The surface covered by this nanobody lay on a bacterial nucleotidyltransferase domain-containing protein. It took in a β-strand near the target's C terminus, a neighbouring strand, and the surrounding helices and loops, and it mixed aromatic and aliphatic side chains with charged ones.

Target sequence: MPELQVEPKDLRIIQRILRTLVPGMEVWAFGSRVHGENLKPFSDLDLVVISPVPLPCLQMLDLKEAFTESDLPFKVDLLDWSTLGESFRKKIAQSYLVVQLS

Starting nanobody sequence: QVQLQESGGGLVQAGGSLRLSCAASGSTSGIHGMGWYRQAPGKQRELVAAILTLGITVYANSVKGRFTISRDNAANTVYLQMNSLKPEDTAVYYCNVKIVRSLVYLEDYWGQGTQVTVSS

Predicted complex (target, then binder):
Amino acid sequence: MPELQVEPKDLRIIQRILRTLVPGMEVWAFGSRVHGENLKPFSDLDLVVISPVPLPCLQMLDLKEAFTESDLPFKVDLLDWSTLGESFRKKIAQSYLVVQLS
Amino acid sequence: QVQLQESGGGLVQAGGSLRLSCAASGSTSGIHGMGWYRQAPGKQRELVAAILTLGITVYANSVKGRFTISRDNAANTVYLQMNSLKPEDTAVYYCNVKIVRSLVYLEDYWGQGTQVTVSS
Repeated sequence: MPELQVEPKDLRIIQRILRTLVPGMEVWAFGSRVHGENLKPFSDLDLVVISPVPLPCLQMLDLKEAFTESDLPFKVDLLDWSTLGESFRKKIAQSYLVVQLS
Repeated sequence: QVQLQESGGGLVQAGGSLRLSCAASGSTSGIHGMGWYRQAPGKQRELVAAILTLGITVYANSVKGRFTISRDNAANTVYLQMNSLKPEDTAVYYCNVKIVRSLVYLEDYWGQGTQVTVSS
């Protein structure tokens, strides 16, 4: 059973930021913290906002800044689903966890 | 527990069509996505197509334009329409259902597999 590879305290920080800055939007985690391959303690957390259209630039900037200024012990790489190519979307869809439901 | 009932596989000549179906039953609250994977002998299982929540669909490059995934939400059933079949499509096809029981908890359920054989 796949499980997001972050500490519970860090998950609470992630979810609070998302609930605050992208309320009502679905967000997935993917990458090494989901599938476990080549996972290191400082590995980035890969998140994607499942947006039907591109998020406003200021909203995305605010979200990235909130993660940068947080107490998380790793970097958060934040993506917008609407801007991704089909090959990358397919890769994400094969292995992800839902961190916020719409 | 979730049970998956697959049907629609078989033997078909190149250029032909098949329609796969997979019905999910049991504890089906929280279905997030449904789809099809395939595995040919000696190869790894690969995603063929998936239909996820919010209307998102994904396809393998090798099937795009030939295969169409669709879903009947009321029946918890996913379909794969496979047109213009090629010998390279020969594989065991597995239904996959993804269920979100709670945040960061995703369950994957797999069908037993159905053989698709495309003859030249």

Residues were numbered sequentially along each chain, without an antibody numbering scheme. All structures were computed, and each substitution's effect was inferred from the modelled interface, not measured.

In the starting model, H32 of the nanobody's CDR1 hydrogen-bonded to target E26 and Y96. CDR2 lay against target W28, I50, W81 and the helix bearing R89, K90 and A93, while framework K64 formed a salt bridge with target E86. CDR3 ran along the target's C-terminal strand, where its V104 made a backbone hydrogen bond with target V98. Each round was compared with the parent sequence, the best design up to that point.

Round 1 introduced L106W in CDR3, and predicted affinity decreased sharply. The leucine had rested on target Y96, and the tryptophan also reached target P2 and L97. Although new contacts appeared elsewhere, binder H32 lost its hydrogen bond to target E26 and binder K98 left target Y96. The bulky ring may have gained its extra surface by disturbing its neighbours.

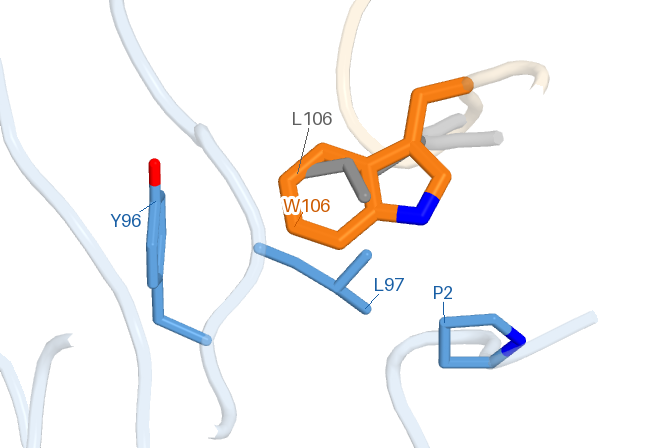
L106W with target P2, Y96 and L97, showing the old side chain in gray, the new one in orange and target residues in blue. Here and below, any dashes link polar atoms that lie close in one sampled model; a bond that most other predictions lack is treated as absent in the text.

In round 2, V100R was predicted to impair binding severely. The valine had made a nonpolar contact with target V98, and the variant could not be placed on the target with confidence. A long, charged side chain probably suited this hydrophobic spot poorly.

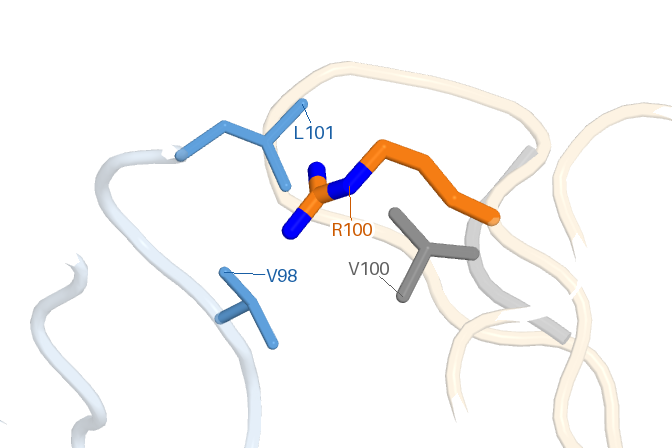
V100R beside target V98 and L101.

Round 3 tested H32F, which came out far behind in the prediction. Besides its hydrogen bonds, the histidine had touched target W28, Y96 and V98. No reliable complex emerged, but phenylalanine lacks the polar atoms needed to bond to target E26 and Y96, a likely source of the loss.

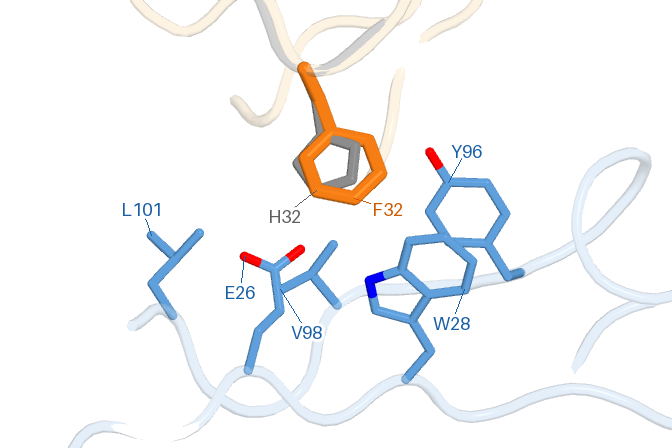
H32F laid onto the parent's pose, with target E26, W28, Y96 and V98.

With L106M in round 4, computed binding went up. Methionine kept the leucine's contact with target Y96 and added target L97. Its slender, flexible chain could presumably extend along the strand without the disruption seen with tryptophan. This variant became the parent sequence.

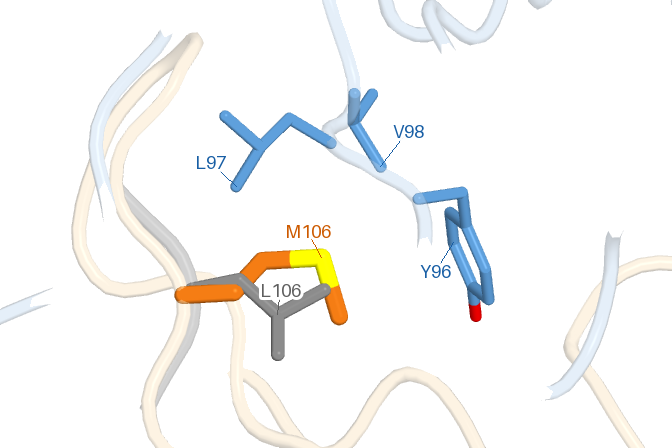
L106M next to target Y96, L97 and V98.

Round 5 combined H32N, G33Q, V100R and M106I, and the set was predicted to be highly damaging. The binding mode became uncertain, so the fate of the parent's contacts with target E26, W28 and the C-terminal strand could not be read. V100R had been costly alone and might have been sufficient explanation, leaving the other substitutions unjudged.

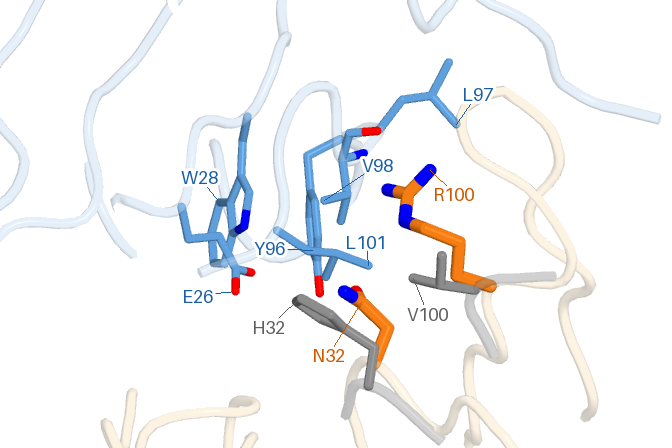
H32N and V100R laid onto the parent's pose, near target E26, Y96 and V98.

Round 6 made L103A, and predicted affinity decreased. The leucine had spanned target V98, V99, Q100 and L101, whereas alanine reached only V99. Binder V100 and M106 picked up contacts nearby, but these apparently did not replace the lost nonpolar surface.

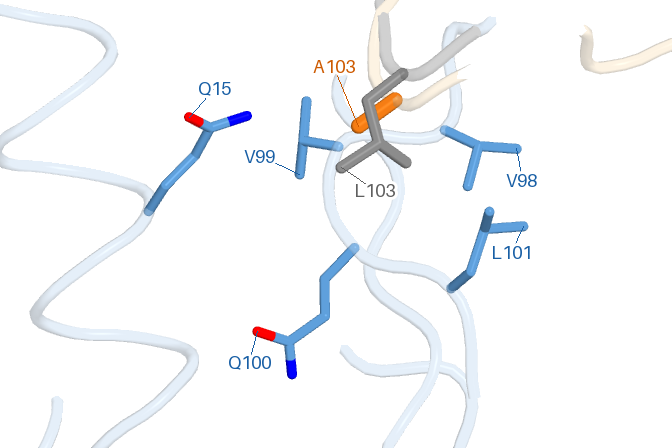
L103A beside target V98, V99, Q100 and L101.

I56T, in round 7, was also predicted to impair binding. Both side chains touched target W81, though in the variant binder V58 lost contact with target K90. Threonine is smaller and more polar than isoleucine and probably made a poorer partner for the indole ring.

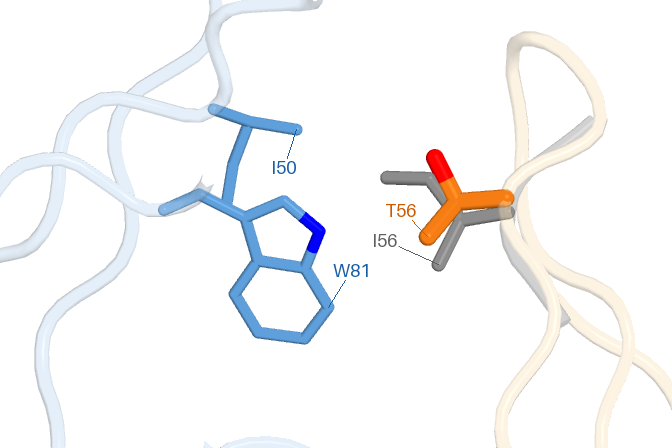
I56T with target I50 and W81.

In round 8, L54I, V100E, L103F and Y105K together sent computed binding far down. The original residues had touched target E26 and I50, the end of the C-terminal strand, and M1. The variant had no dependable placement. A charge at binder position 100 was again a suspect, but it was not isolated.

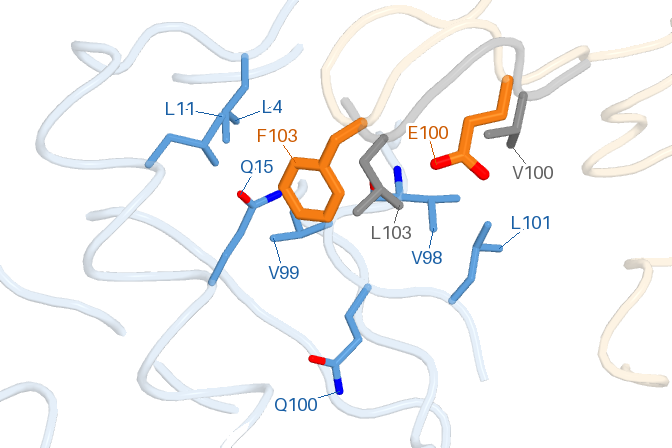
L103F and V100E laid onto the parent's pose, along target V98 to L101.

Round 9 brought V58E, and predicted affinity fell steeply. The valine had lain against target K90 and A93, and the glutamate kept only K90, without forming a salt bridge. Binder K64 also lost its close packing against target E86. A nearby lysine was evidently no guarantee that an acid would fit, perhaps because the site called for nonpolar contact.

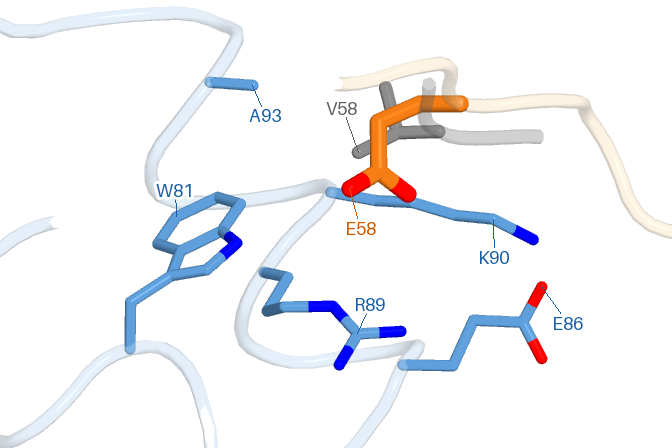
V58E among target E86, R89, K90 and A93.

K98I, in round 10, was predicted to be very damaging. The binder's lysine had lain against target Y96, while isoleucine found no stable partner. Binder M106 gained target V98, but binder L54 and L103 lost target I50 and V98, respectively. Lysine's long hydrocarbon stem may have reached a ring that the shorter, branched residue could not.

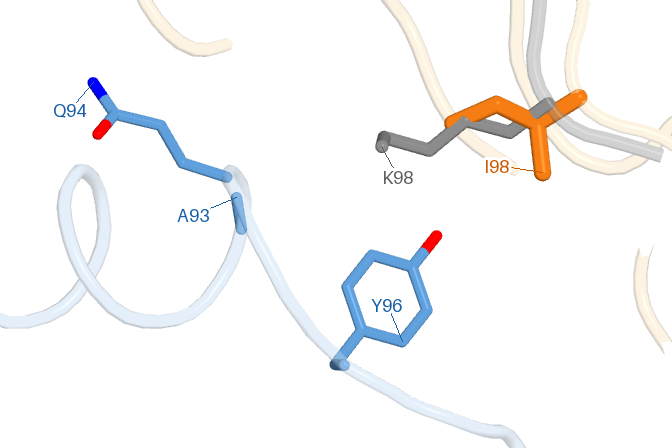
K98I near target A93, Q94 and Y96.

Round 11 joined G30R, H32N, Y105T and M106L, and the variant came out behind in the prediction. The arginine gained target L101, and the asparagine kept the hydrogen bonds to target E26 and Y96 while losing W28 and V98. The threonine only grazed the target, and the leucine gave up target L97. Undoing L106M may have contributed, although the loss could not be assigned to one substitution.

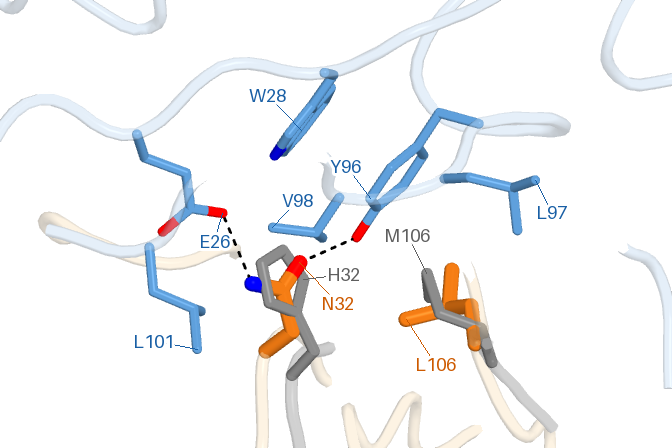
H32N and M106L with target E26, W28, Y96 and L97.

Round 12 tried K98N, and computed binding went down markedly. Like isoleucine, asparagine lost the contact with target Y96, this time with no other contacts changing. The similar result from a polar and a nonpolar replacement suggested that reach, or the positive charge, mattered here.

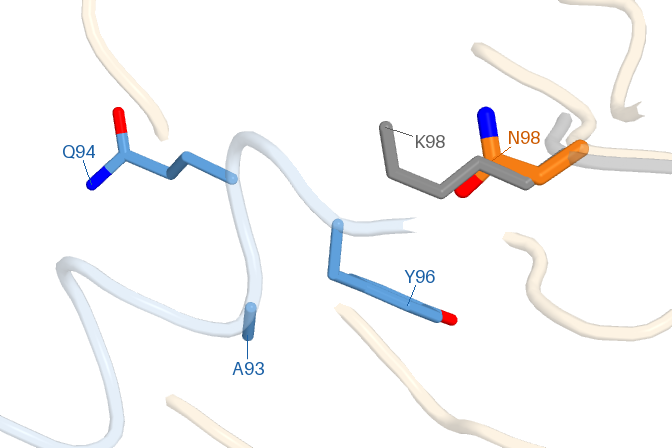
K98N near target A93, Q94 and Y96.

In round 13, L52P, K98Y, L103F and Y105L were together predicted to impair binding greatly. They replaced residues touching target W28, Y96, V98 to L101 and M1, and the model settled on no trustworthy arrangement. Losing the lysine or constraining the CDR2 backbone with proline could each have been responsible.

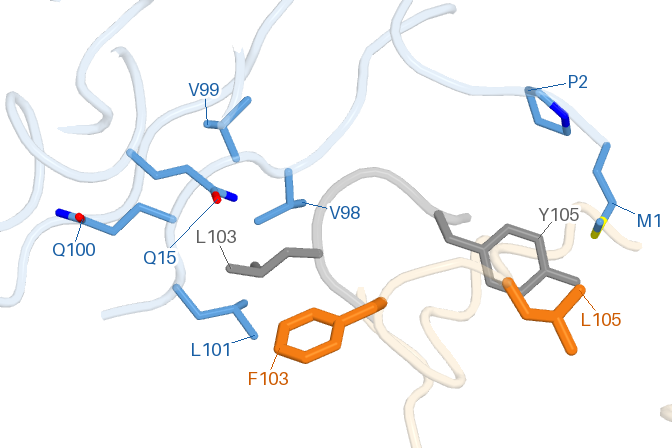
L103F and Y105L laid onto the parent's pose, near target M1 and V98 to L101.

Round 14 combined T53M, L54W, K98R and V104N, with a large decrease in predicted affinity. The methionine, like the threonine before it, only brushed target E26, and the tryptophan lost the leucine's contact with target I50. The arginine kept target Y96 and bonded to the backbone of target A93. The asparagine retained the backbone hydrogen bond but lost target L4, and it placed an amide against nonpolar target L11 and V99. That mismatch was one plausible cause among several.

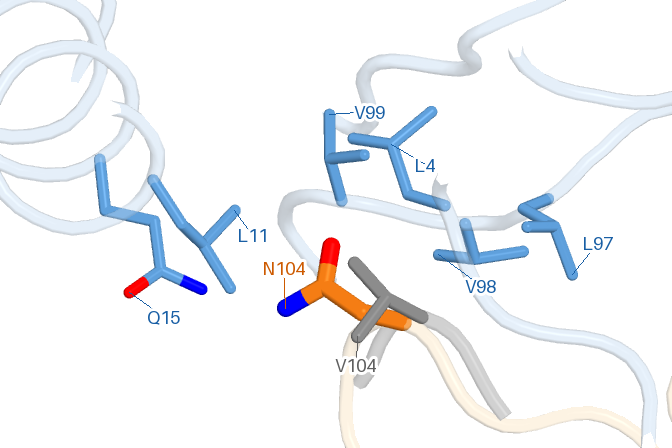
V104N with target L4, L11, V98 and V99.

The round 15 variant, carrying L52E, V100I, L103E and V104T, came out far behind in the prediction. Its position on the target was unresolved. Acids had replaced the leucines that covered target W28 and the end of the C-terminal strand, and burying them would probably have been costly, though neither was tested alone.

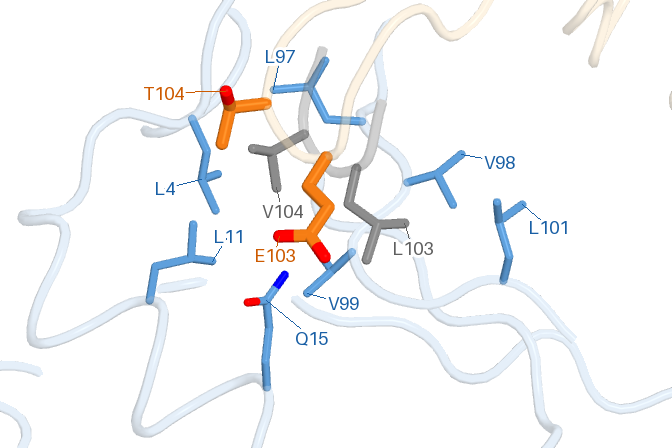
V104T and L103E laid onto the parent's pose, near target L11, V98, V99 and L101.

For H32L, L54M, V58R and Y105F in round 16, computed binding dropped a long way. No credible complex was available to inspect. Like phenylalanine, leucine at binder position 32 could not hydrogen-bond to target E26 and Y96, but the accompanying substitutions, including a charge at position 58, might also have contributed.

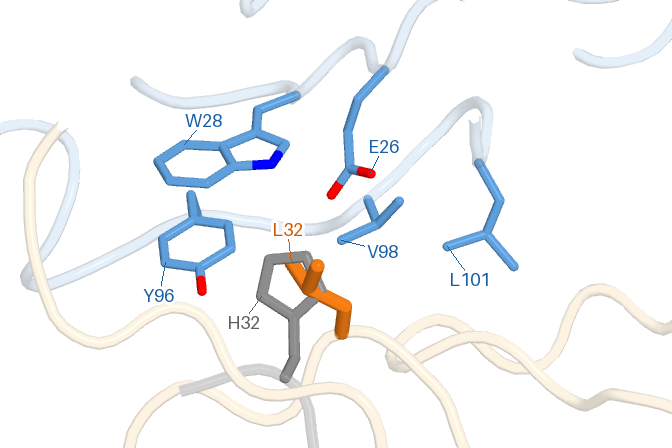
H32L with target E26, W28, Y96 and V98.

Round 17 tested H32N alone, and predicted affinity increased. Asparagine preserved the hydrogen bonds to target E26 and Y96 while shedding the histidine's ring contacts. Around it, binder L52, T53 and M106 gained target W81, E26 and V98, respectively, while binder L54 and V58 lost contacts. The compact amide seemed to supply the needed polar atoms and let the loops resettle, a benefit that had not been apparent in rounds 5 and 11. This variant became the parent sequence.

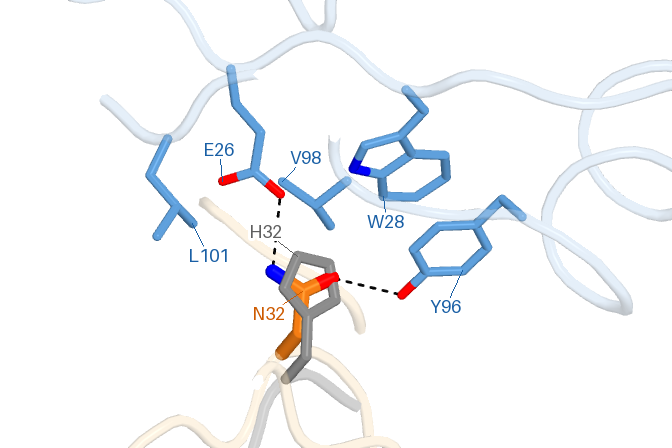
H32N with target E26, W28, Y96 and V98.

In round 18, Y105V was predicted to be tolerated, with essentially no change. The tyrosine had rested on target M1, which valine scarcely reached, and binder L52 and M106 lost their new contacts. The ring appeared to contribute little, and the parent sequence was kept.

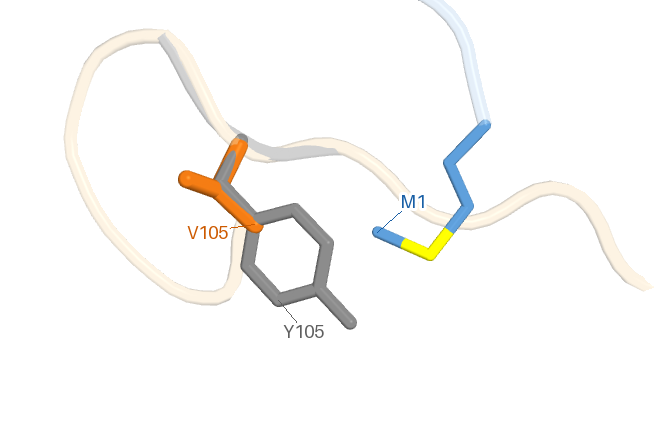
Y105V beside target M1.

Round 19 combined L52W, G55R, V104I and M106L, and the set was predicted to improve binding. The tryptophan kept target W28, exchanged target W81 for A93 and Y96, and hydrogen-bonded to Y96. The arginine reached target P52, and binder I56 gained target I50 and P52. The isoleucine held target L11 and the backbone hydrogen bond but lost target L4 and V99, and the leucine retained only target Y96. Broader CDR2 packing may have outweighed the losses in CDR3, although no substitution could be credited individually. All four were carried forward.

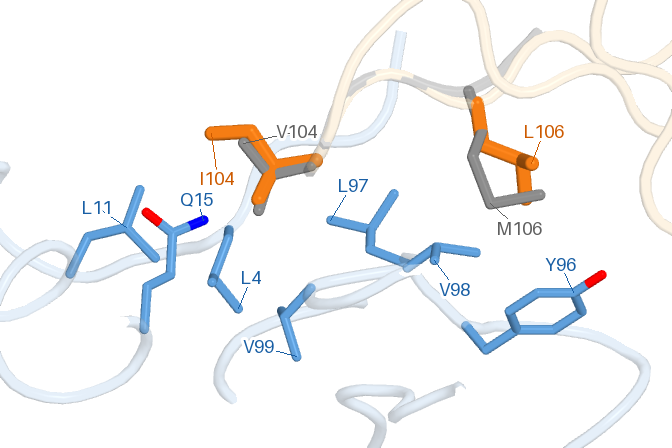
V104I and M106L with target L11, Y96, L97 and V98.

This last variant was the best overall, with a confidently modelled interface and predicted binding far above that of the starting design. It differed from the start by H32N, L52W, G55R and V104I, position 106 having returned to leucine.

Final nanobody sequence: QVQLQESGGGLVQAGGSLRLSCAASGSTSGINGMGWYRQAPGKQRELVAAIWTLRITVYANSVKGRFTISRDNAANTVYLQMNSLKPEDTAVYYCNVKIVRSLIYLEDYWGQGTQVTVSS

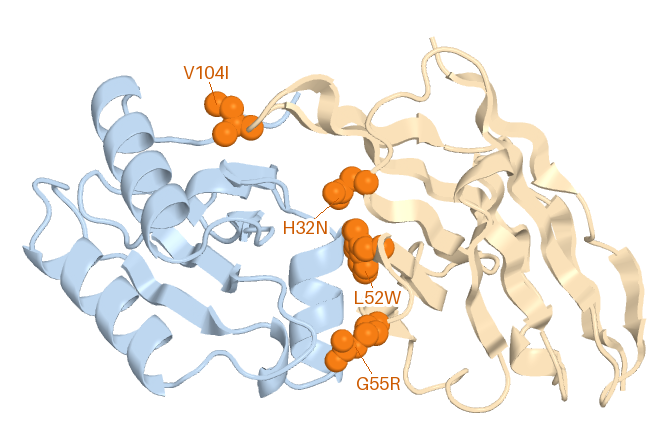
The final complex, with the target in pale blue, the binder in pale orange and side chains that differ from the start as orange spheres.

The predictions favored a binder organized around target Y96 and the strand that followed it. A small polar residue at binder position 32 bonded to target E26 and Y96, while K98 and leucine or methionine at 106 lay against that tyrosine. Along the strand, the preferred designs had valine at binder position 100, leucine at 103, and valine or isoleucine at 104, whose backbone paired with target V98. In CDR2 they had hydrophobic I56 and V58 near target W81 and, as part of a combined change, W52 against target W28 and Y96 and R55 against target P52. Framework K64 kept its salt bridge to target E86, and position 105 appeared permissive. The predictions disfavored a nonpolar residue at 32, shorter side chains at 98 or 103, tryptophan at 106, and added polarity or charge at 56, 58 and 100.